# Mutating a nanobody against a regulator of ribonuclease activity B domain

The target is Regulator of ribonuclease activity B domain-containing protein, from Pseudomonadota.

Target sequence: MISFNLKADEIKSDSDFPDDENGRVLLQMKERGDDLSKPRKIDFVVIFLNHSSAELFASHFKKLGYEVIINNSKTIDTHPWDVIIQKNMIPTHRDITVFEDELGEYAATMSGRTDGWGGFVQQK

Starting nanobody, numbered sequentially rather than by an antibody scheme: QVQLQESGGGLVQPGGSLRLSCAASGFGKRPSTMSWVRQAPGEGREWVSSIITRPGTTYYADSVKGRFTIARDNVKNTLYLLMDSLKSDDTAVYYCAKALFYSSNIDEYDYWGQGTQVTVSS

The two are predicted to dock like this:
Amino acid sequence: MISFNLKADEIKSDSDFPDDENGRVLLQMKERGDDLSKPRKIDFVVIFLNHSSAELFASHFKKLGYEVIINNSKTIDTHPWDVIIQKNMIPTHRDITVFEDELGEYAATMSGRTDGWGGFVQQK
Amino acid sequence: QVQLQESGGGLVQPGGSLRLSCAASGFGKRPSTMSWVRQAPGEGREWVSSIITRPGTTYYADSVKGRFTIARDNVKNTLYLLMDSLKSDDTAVYYCAKALFYSSNIDEYDYWGQGTQVTVSS
Repeated sequence: MISFNLKADEIKSDSDFPDDENGRVLLQMKERGDDLSKPRKIDFVVIFLNHSSAELFASHFKKLGYEVIINNSKTIDTHPWDVIIQKNMIPTHRDITVFEDELGEYAATMSGRTDGWGGFVQQK
Repeated sequence: QVQLQESGGGLVQPGGSLRLSCAASGFGKRPSTMSWVRQAPGEGREWVSSIITRPGTTYYADSVKGRFTIARDNVKNTLYLLMDSLKSDDTAVYYCAKALFYSSNIDEYDYWGQGTQVTVSS
């Protein structure tokens, strides 16, 4: 039995959880009983070499109405400044990934980059 | 390979101080919850303290608030519990634990260390 439809069926069953980093994280959340249909505050991390870039990036998102936290994480030697953008959202793969891409594109103009996201599990 | 390893336990007199360490390795940098949980002989596990790794928000059980301090060194990827004004009630095995995501529920912690014994007695 040789079937290219096995691959298609697997892709269709994984459509809400594509086989990328965000899809795997979201699937793990669901497997723990997270009700992914519920909105929650998501922390998006963006990292920078210097404080002034972090401040400019943060100022931009504060003006757009986001809650923003700047912190010196010391986690990455080359990018020690964290900017945490907090967004209340339903965490779908598409909306997480689209927002990460927006953050990353803007951060890249200041030699910054995204460094993950997180939020609390929501029970049914 | 993901690992948590606690150290710094020992015997201390009431009113004394102790610093526990938890070396974490093999984890990604995604924001998550790291916690201290303790278990006295014959008791269930008791949550002690948590930190959200970014931005570093801390939480404490009422029984330890004002006496214990949780902290994290992001460079060393090490979690600490600074314990002051220790009482006999604080005698327990202290575990470091980590959830892959934010969690306020012990049952949702994904990784656990082996524990370090703290004994407070005169």

All structures and binding outcomes here are computed, not measured.

## Proline 55 to tyrosine, aspartate 110 to glutamate

Problem: The binder's Pro55, in CDR2, rests on target Ile69 and Ile84, while its CDR3 Asp110 forms a salt bridge with target Arg32. What do these mutations do to binding?

Solution: Nothing notable; predicted binding holds steady, and the starting design remains the current lead. Tyr55 keeps both isoleucine contacts and hydrogen-bonds to target Asp43, Glu110 preserves the bridge, and binder Arg54 gains a backbone hydrogen bond to target Asn71. The extra bonds bring no evident advantage.

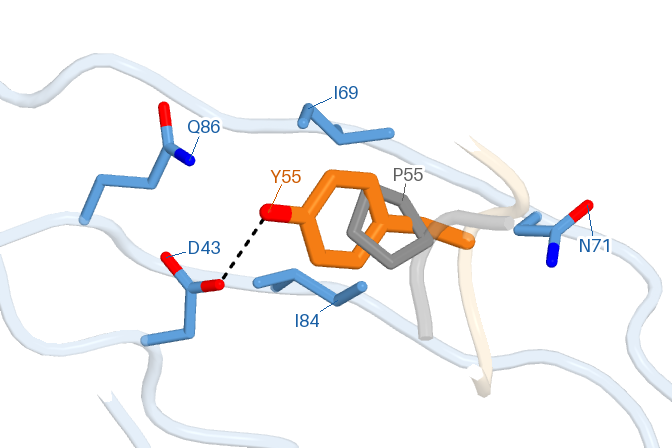
Proline 55 to tyrosine near target Asp43, Ile69 and Ile84, with the old side chain gray, the new orange and target residues blue. Only one of the repeated predictions is pictured each time, with dashes for its possible hydrogen bonds; a bond that most other predictions lack is treated as absent in the text.

## Phenylalanine 101 to tryptophan, tyrosine 102 to glycine, aspartate 110 to tyrosine

Problem: In CDR3, Phe101 lies against the target's helical Gln28, Met29 and Arg32. Binder Tyr102 hydrogen-bonds to target Asp43 and covers Gly118 through Phe120, while binder Asp110 pairs with target Arg32. Would you expect improved, impaired or maintained binding?

Solution: Likely impaired, severely. No reliable bound arrangement emerges, possibly because an aromatic ring and a salt bridge disappear together.

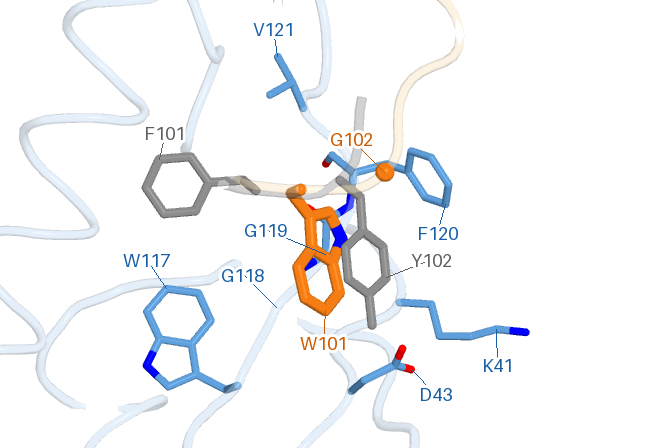
Phenylalanine 101 to tryptophan and tyrosine 102 to glycine, overlaid on the earlier pose near target Asp43 and Phe120.

## Proline 31 to serine, isoleucine 52 to alanine

Problem: CDR1's Pro31 nestles against target Val45, Gly116 and Trp117, and CDR2's Ile52 meets target Phe120. In which direction do these mutations push binding?

Solution: Sharply downward in the prediction, leaving the nanobody's placement uncertain. Both replacements offer less nonpolar surface, which may loosen the packing.

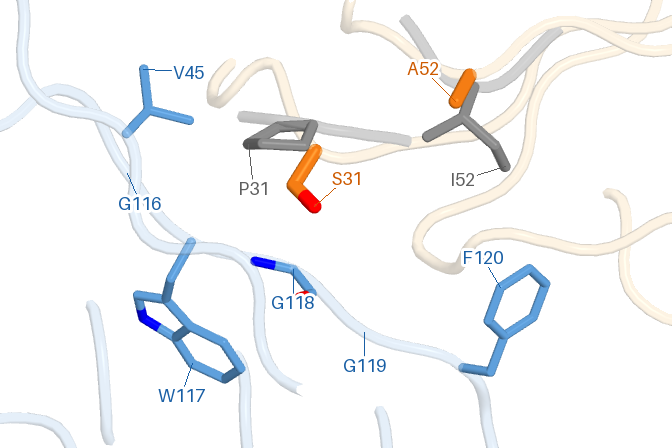
Proline 31 to serine and isoleucine 52 to alanine, overlaid on the earlier pose near target Val45, Trp117 and Phe120.

## Arginine 54 to histidine, leucine 100 to glutamine, phenylalanine 101 to glutamate

Problem: CDR2's Arg54 forms salt bridges with target Asp82 and Asp115. In CDR3, Leu100 grazes target Gln28 and Phe101 leans on the target helix. Is this mutant predicted to be the better binder?

Solution: No, predicted far worse, with no dependable pose. Mostly neutral histidine probably cannot replace the bridges, and glutamate may sit poorly beside target Met29.

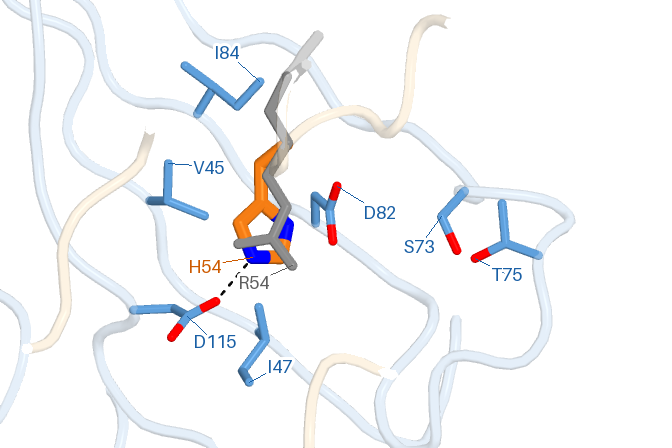
Arginine 54 to histidine near target Asp82 and Asp115.

## Arginine 30 to phenylalanine, tyrosine 102 to serine

Problem: CDR1's Arg30 pairs with target Glu21, touches Val25 and hydrogen-bonds to the Trp117 backbone. Binder Tyr102 bonds to target Asp43. What do these mutations do to binding?

Solution: They greatly weaken predicted binding, and the interface becomes uncertain. Phenylalanine cannot reproduce arginine's polar bonds, and serine is probably too short to stand in for tyrosine.

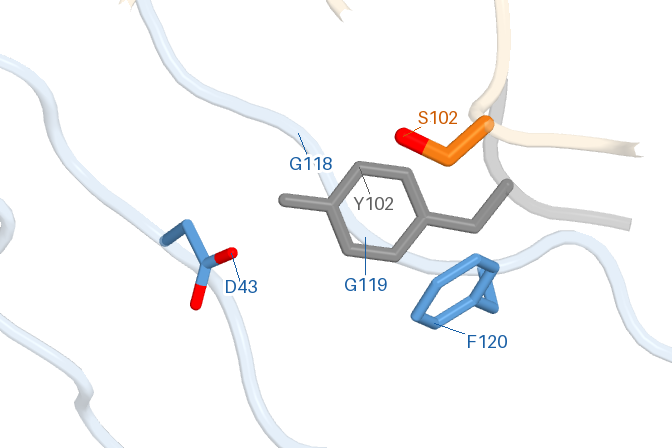
Tyrosine 102 to serine near target Asp43 and Phe120.

## Lysine 29 to arginine, arginine 54 to asparagine, tyrosine 102 to asparagine

Problem: CDR1's Lys29 touches target Ile76. Binder Arg54 bridges target Asp82 and Asp115, and binder Tyr102 covers target Gly118 and Gly119. Do these mutations improve, impair or maintain binding?

Solution: They likely impair it greatly, and no convincing complex forms. The asparagines supply neither positive charge nor a broad ring, and either loss could matter.

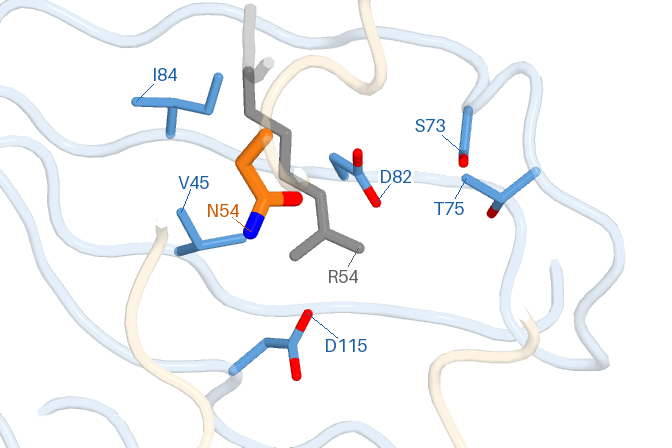
Arginine 54 to asparagine near target Asp82 and Asp115.

## Phenylalanine 101 to leucine, aspartate 110 to glutamate

Problem: Binder Phe101 and Asp110 both engage target Arg32, by packing and by charge respectively. Which way do these conservative mutations push binding?

Solution: Downward, the prediction says, with no trustworthy pose. Glu110 is tolerated alongside Tyr55 in the first mutant, so suspicion falls on the leucine, though it is not tested alone.

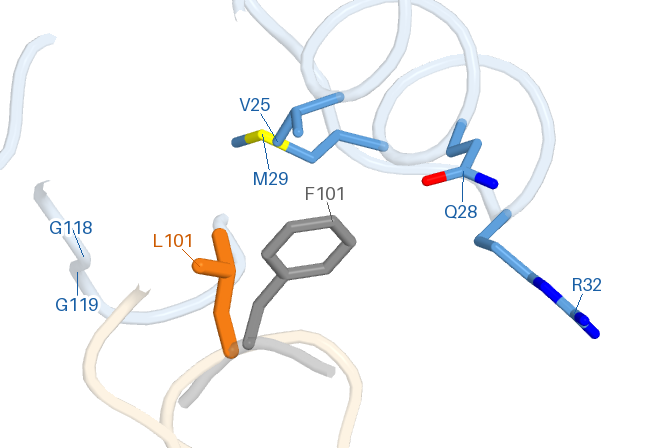
Phenylalanine 101 to leucine near target Gln28, Met29 and Arg32.

## Arginine 30 to valine, arginine 54 to tyrosine, aspartate 110 to glutamine

Problem: These binder residues pair, in order, with target Glu21, with Asp82 and Asp115, and with Arg32. Is the mutant predicted to bind better than the current lead?

Solution: No, predicted far worse, and its placement is unresolved. Neutralizing all three side chains plausibly erases the charge matching that orients the nanobody.

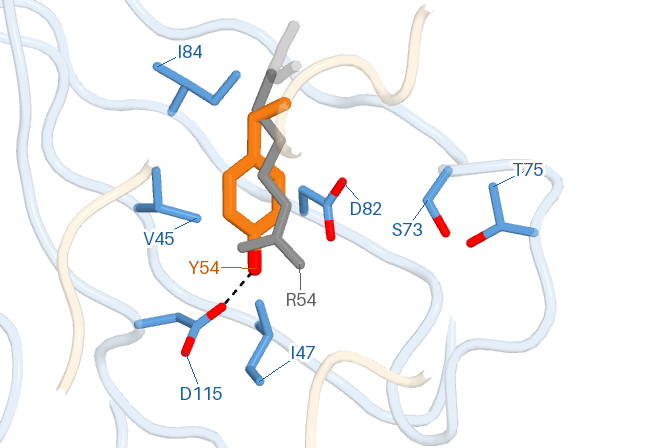
Arginine 54 to tyrosine near target Val45, Asp82 and Asp115.

## Proline 31 to methionine, arginine 54 to tyrosine

Problem: Binder Pro31 and Arg54 both contact target Val45, and the arginine also reaches target Asp82 and Asp115. What does replacing both do to binding?

Solution: It weakens predicted binding, leaving no dependable contacts to inspect. Tyrosine lacks the charge that suits the aspartates, and methionine may fit less neatly than compact proline.

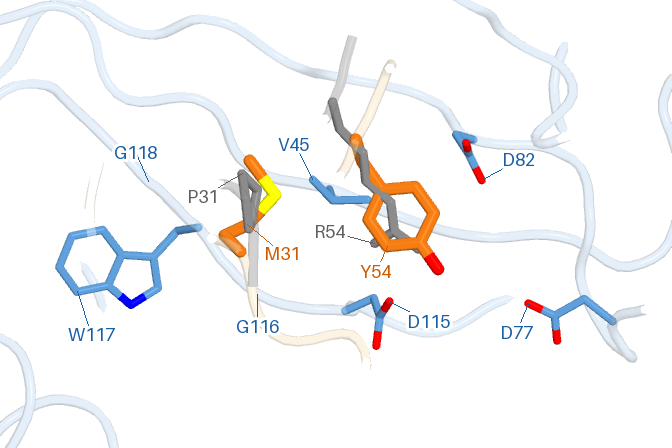
Arginine 54 to tyrosine and proline 31 to methionine near target Val45, Asp115 and Trp117.

## Lysine 29 to phenylalanine, tyrosine 102 to arginine, serine 103 to arginine

Problem: Binder Lys29 meets target Ile76. In CDR3, Tyr102 bonds to target Asp43 and Ser103 brushes target Phe120. Is binding likely to be improved, impaired or maintained?

Solution: Likely impaired by a wide margin, without a settled pose. Arginine could in principle pair with target Asp43, but charge may be a poor substitute for the ring's packing.

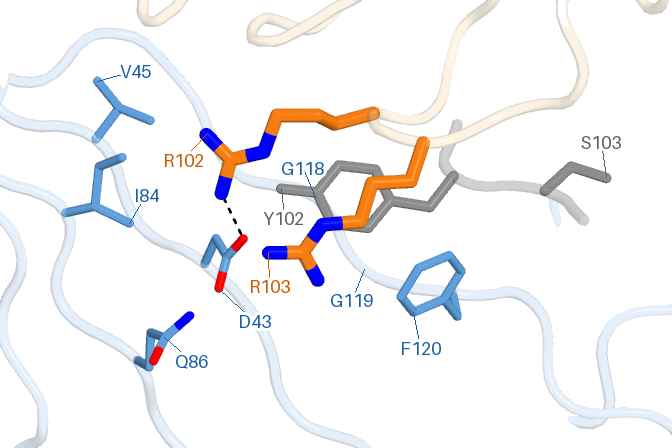
Tyrosine 102 to arginine and serine 103 to arginine near target Asp43 and Phe120.

## Tyrosine 102 to lysine, glutamate 108 to isoleucine

Problem: CDR3's Tyr102 and Glu108 hydrogen-bond to target Asp43 and Gln123, respectively. In which direction do these mutations push binding?

Solution: Downward, as modelled, and the docking is uncertain. Lysine has no flat face and isoleucine no polar side chain, so either could contribute.

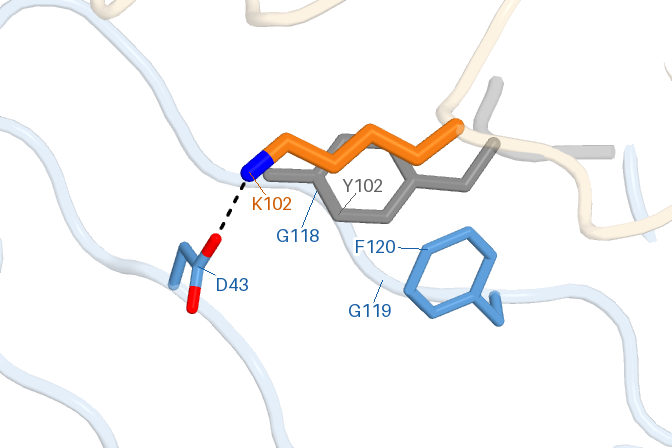
Tyrosine 102 to lysine near target Asp43 and Gly119.

## Phenylalanine 101 to isoleucine, serine 103 to threonine, aspartate 110 to serine

Problem: Binder Phe101 and Asp110 meet the target helix at Arg32, while binder Ser103 skims target Phe120. Is this mutant predicted to be the better binder?

Solution: No, predicted far worse, with no credible pose. Losing both ring and charge may release the helix. The starting design is still the current lead.

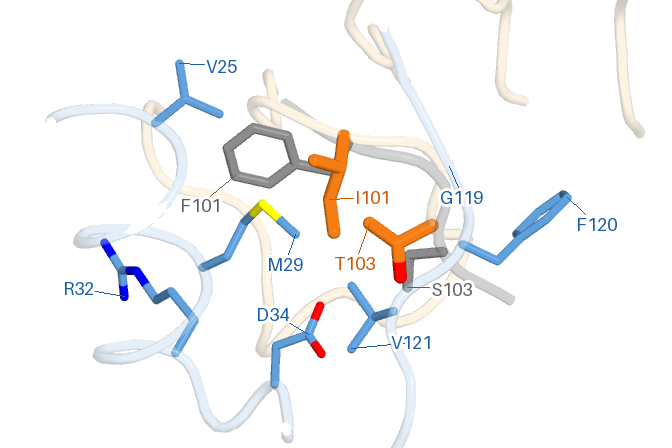
Phenylalanine 101 to isoleucine and serine 103 to threonine near target Met29, Arg32 and Phe120.

## Phenylalanine 101 to valine, asparagine 105 to aspartate, glutamate 108 to glutamine

Problem: In CDR3, Phe101 spans target Gln28, Met29 and Arg32, Asn105 has no lasting partner, and Glu108 bonds to target Gln123. What do these mutations do to binding?

Solution: They strengthen predicted binding, and this mutant becomes the current lead. Val101 touches only target Met29, Asp105 remains unpartnered, and Gln108 hydrogen-bonds to the backbone of target Arg32. Binder Leu100 settles onto target Gln28, and binder Tyr102 gains a backbone-to-backbone hydrogen bond with target Val121. These gains may outweigh the lost ring, but no single mutation can take the credit.

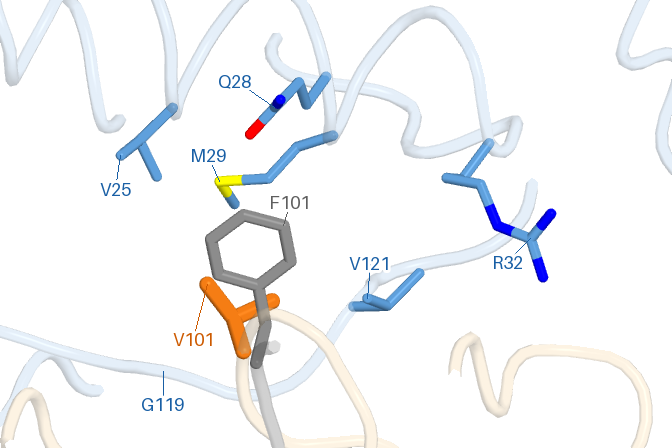
Phenylalanine 101 to valine near target Met29, Arg32 and Val121.

## Arginine 30 to isoleucine, tyrosine 59 to methionine

Problem: The current lead's Arg30 contacts target Val25 and Gly116 and bonds to the Trp117 backbone. CDR2's Tyr59 rests on target Phe120. Do these mutations improve, impair or maintain binding?

Solution: They likely impair it heavily, and no firm pose emerges. Although both replacements are hydrophobic, giving up a hydrogen bond and an aromatic contact may cost too much.

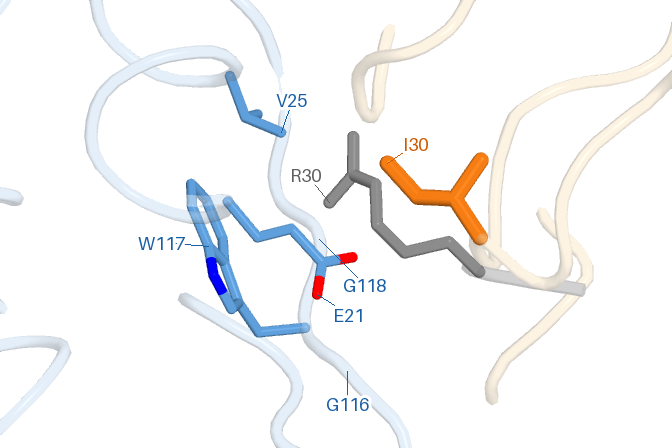
Arginine 30 to isoleucine, overlaid on the earlier pose near target Glu21, Val25 and Trp117.

## Lysine 29 to threonine, proline 31 to tryptophan, aspartate 110 to glutamine

Problem: Binder Lys29 now touches target Thr75, binder Pro31 sits on the target strands at Val45, Gly116 and Trp117, and binder Asp110 pairs with target Arg32. Which way does binding move?

Solution: Steeply downward in the prediction, with the complex poorly defined. Tryptophan may crowd the strands, while glutamine forfeits a salt bridge.

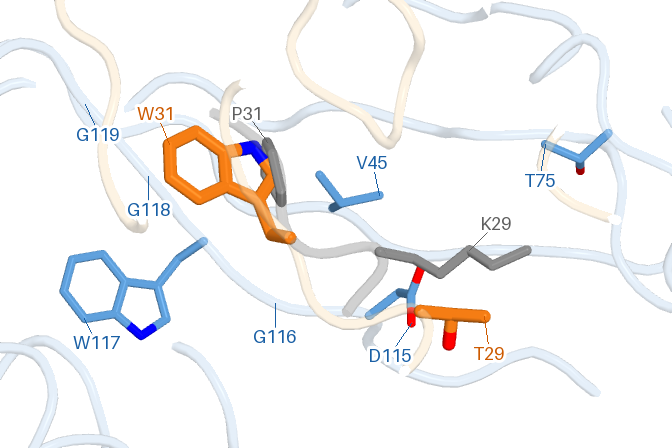
Proline 31 to tryptophan and lysine 29 to threonine near target Val45, Thr75 and Trp117.

## Lysine 29 to glutamate, serine 104 to arginine

Problem: Binder Lys29 lies against Thr75 in a target loop, and CDR3's Ser104 makes no consistent contact. Is this mutant predicted to be the better binder?

Solution: Yes, predicted better, and both mutations join the current lead. Glu29 contacts target Thr75 and Ile76, Arg104 just grazes target Phe120, and binder Val101 reaches target Val121. Added packing may help, but neither new charge forms a salt bridge, so the contacts explain little.

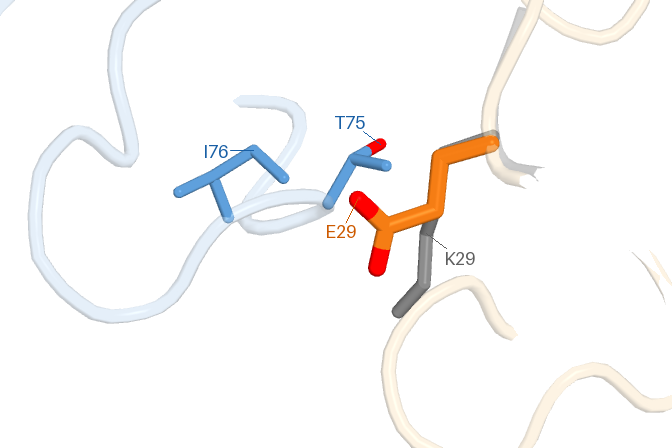
Lysine 29 to glutamate near target Thr75 and Ile76.

## Threonine 58 to isoleucine, valine 101 to phenylalanine

Problem: CDR2's Thr58 has no regular target partner, while binder Val101 now touches target Arg32 and Val121. What do these mutations do to binding?

Solution: They greatly strengthen predicted binding, and both are carried forward. The restored Phe101 spans target Gln28, Met29, Arg32 and Val121. Binder Tyr102 adds a backbone-to-backbone hydrogen bond with target Gly119, and binder Gln108 presses against target Arg32 and Val121. The ring probably fills the space between helix and loop better than valine, although Ile58, still without a partner, could help indirectly.

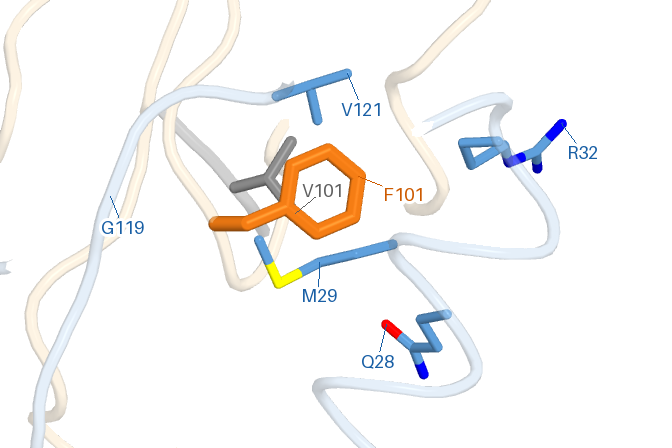
Valine 101 to phenylalanine near target Gln28, Met29, Arg32 and Val121.

## Serine 103 to tyrosine, glutamine 108 to glutamate

Problem: Binder Ser103 scarcely reaches target Phe120. Binder Gln108 lies against target Arg32 and Val121 and bonds to the arginine's backbone. Would you expect improved, impaired or maintained binding?

Solution: Likely impaired, and greatly, so the current lead stands. Tyr103 hydrogen-bonds to target Arg32 and touches Val121, and binder Phe101 reaches target Val25. However, Glu108 only brushes target Arg32 and Gln123, binder Arg30 loses its bond to target Trp117, and binder Ile52 leaves target Phe120. Tyrosine may compete for glutamine's former site, and charged glutamate cannot donate a hydrogen bond as glutamine can.

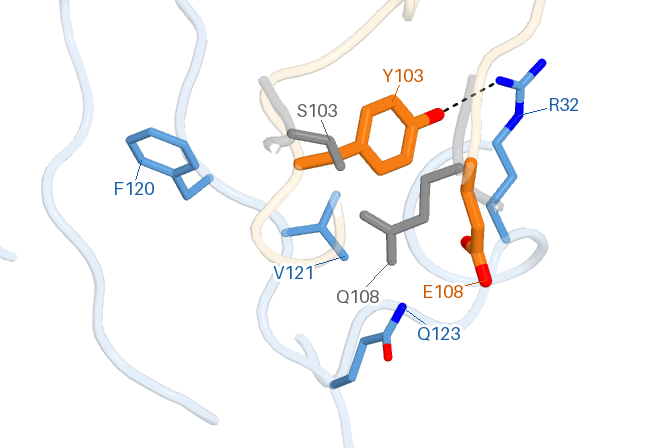
Glutamine 108 to glutamate and serine 103 to tyrosine near target Arg32 and Val121, with the old binder overlaid on the new pose.

## The final design and what the target favors

The best design, predicted to bind far better than the start, carries lysine 29 to glutamate, threonine 58 to isoleucine, serine 104 to arginine, asparagine 105 to aspartate and glutamate 108 to glutamine.

Final sequence: QVQLQESGGGLVQPGGSLRLSCAASGFGERPSTMSWVRQAPGEGREWVSSIITRPGTIYYADSVKGRFTIARDNVKNTLYLLMDSLKSDDTAVYYCAKALFYSRDIDQYDYWGQGTQVTVSS

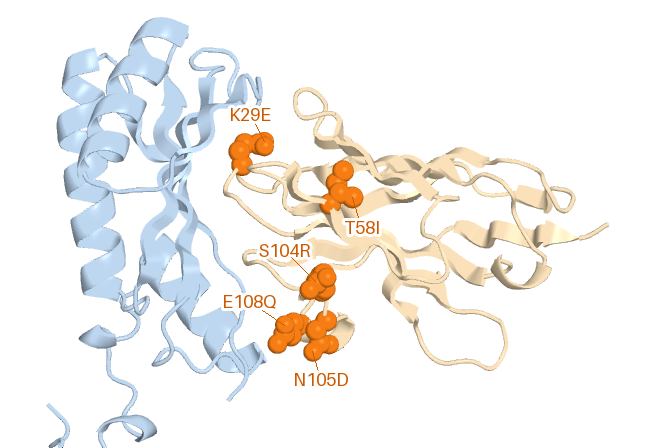
The final complex, with the target pale blue, the binder pale orange and side chains that differ from the start as orange spheres.

Because every mutant combines mutations, preferences at single positions are inferences. The predictions favor matched charges: binder Arg30 facing target Glu21, binder Arg54 facing target Asp82 and Asp115, and an acid at binder position 110 facing target Arg32.

They also favor close packing, with compact Pro31 on the target strands and Ile52 and Tyr59 against target Phe120. In CDR3, they favor Phe101 across the target helix, Tyr102 over target Asp43 and Gly118 through Phe120, and neutral Gln108 by the backbone of target Arg32. Binder positions 29 and 55 allow some variation.

The predictions argue against neutralizing the salt bridges, enlarging binder position 31, removing the ring at 102, or combining bulk at 103 with an acid at 108.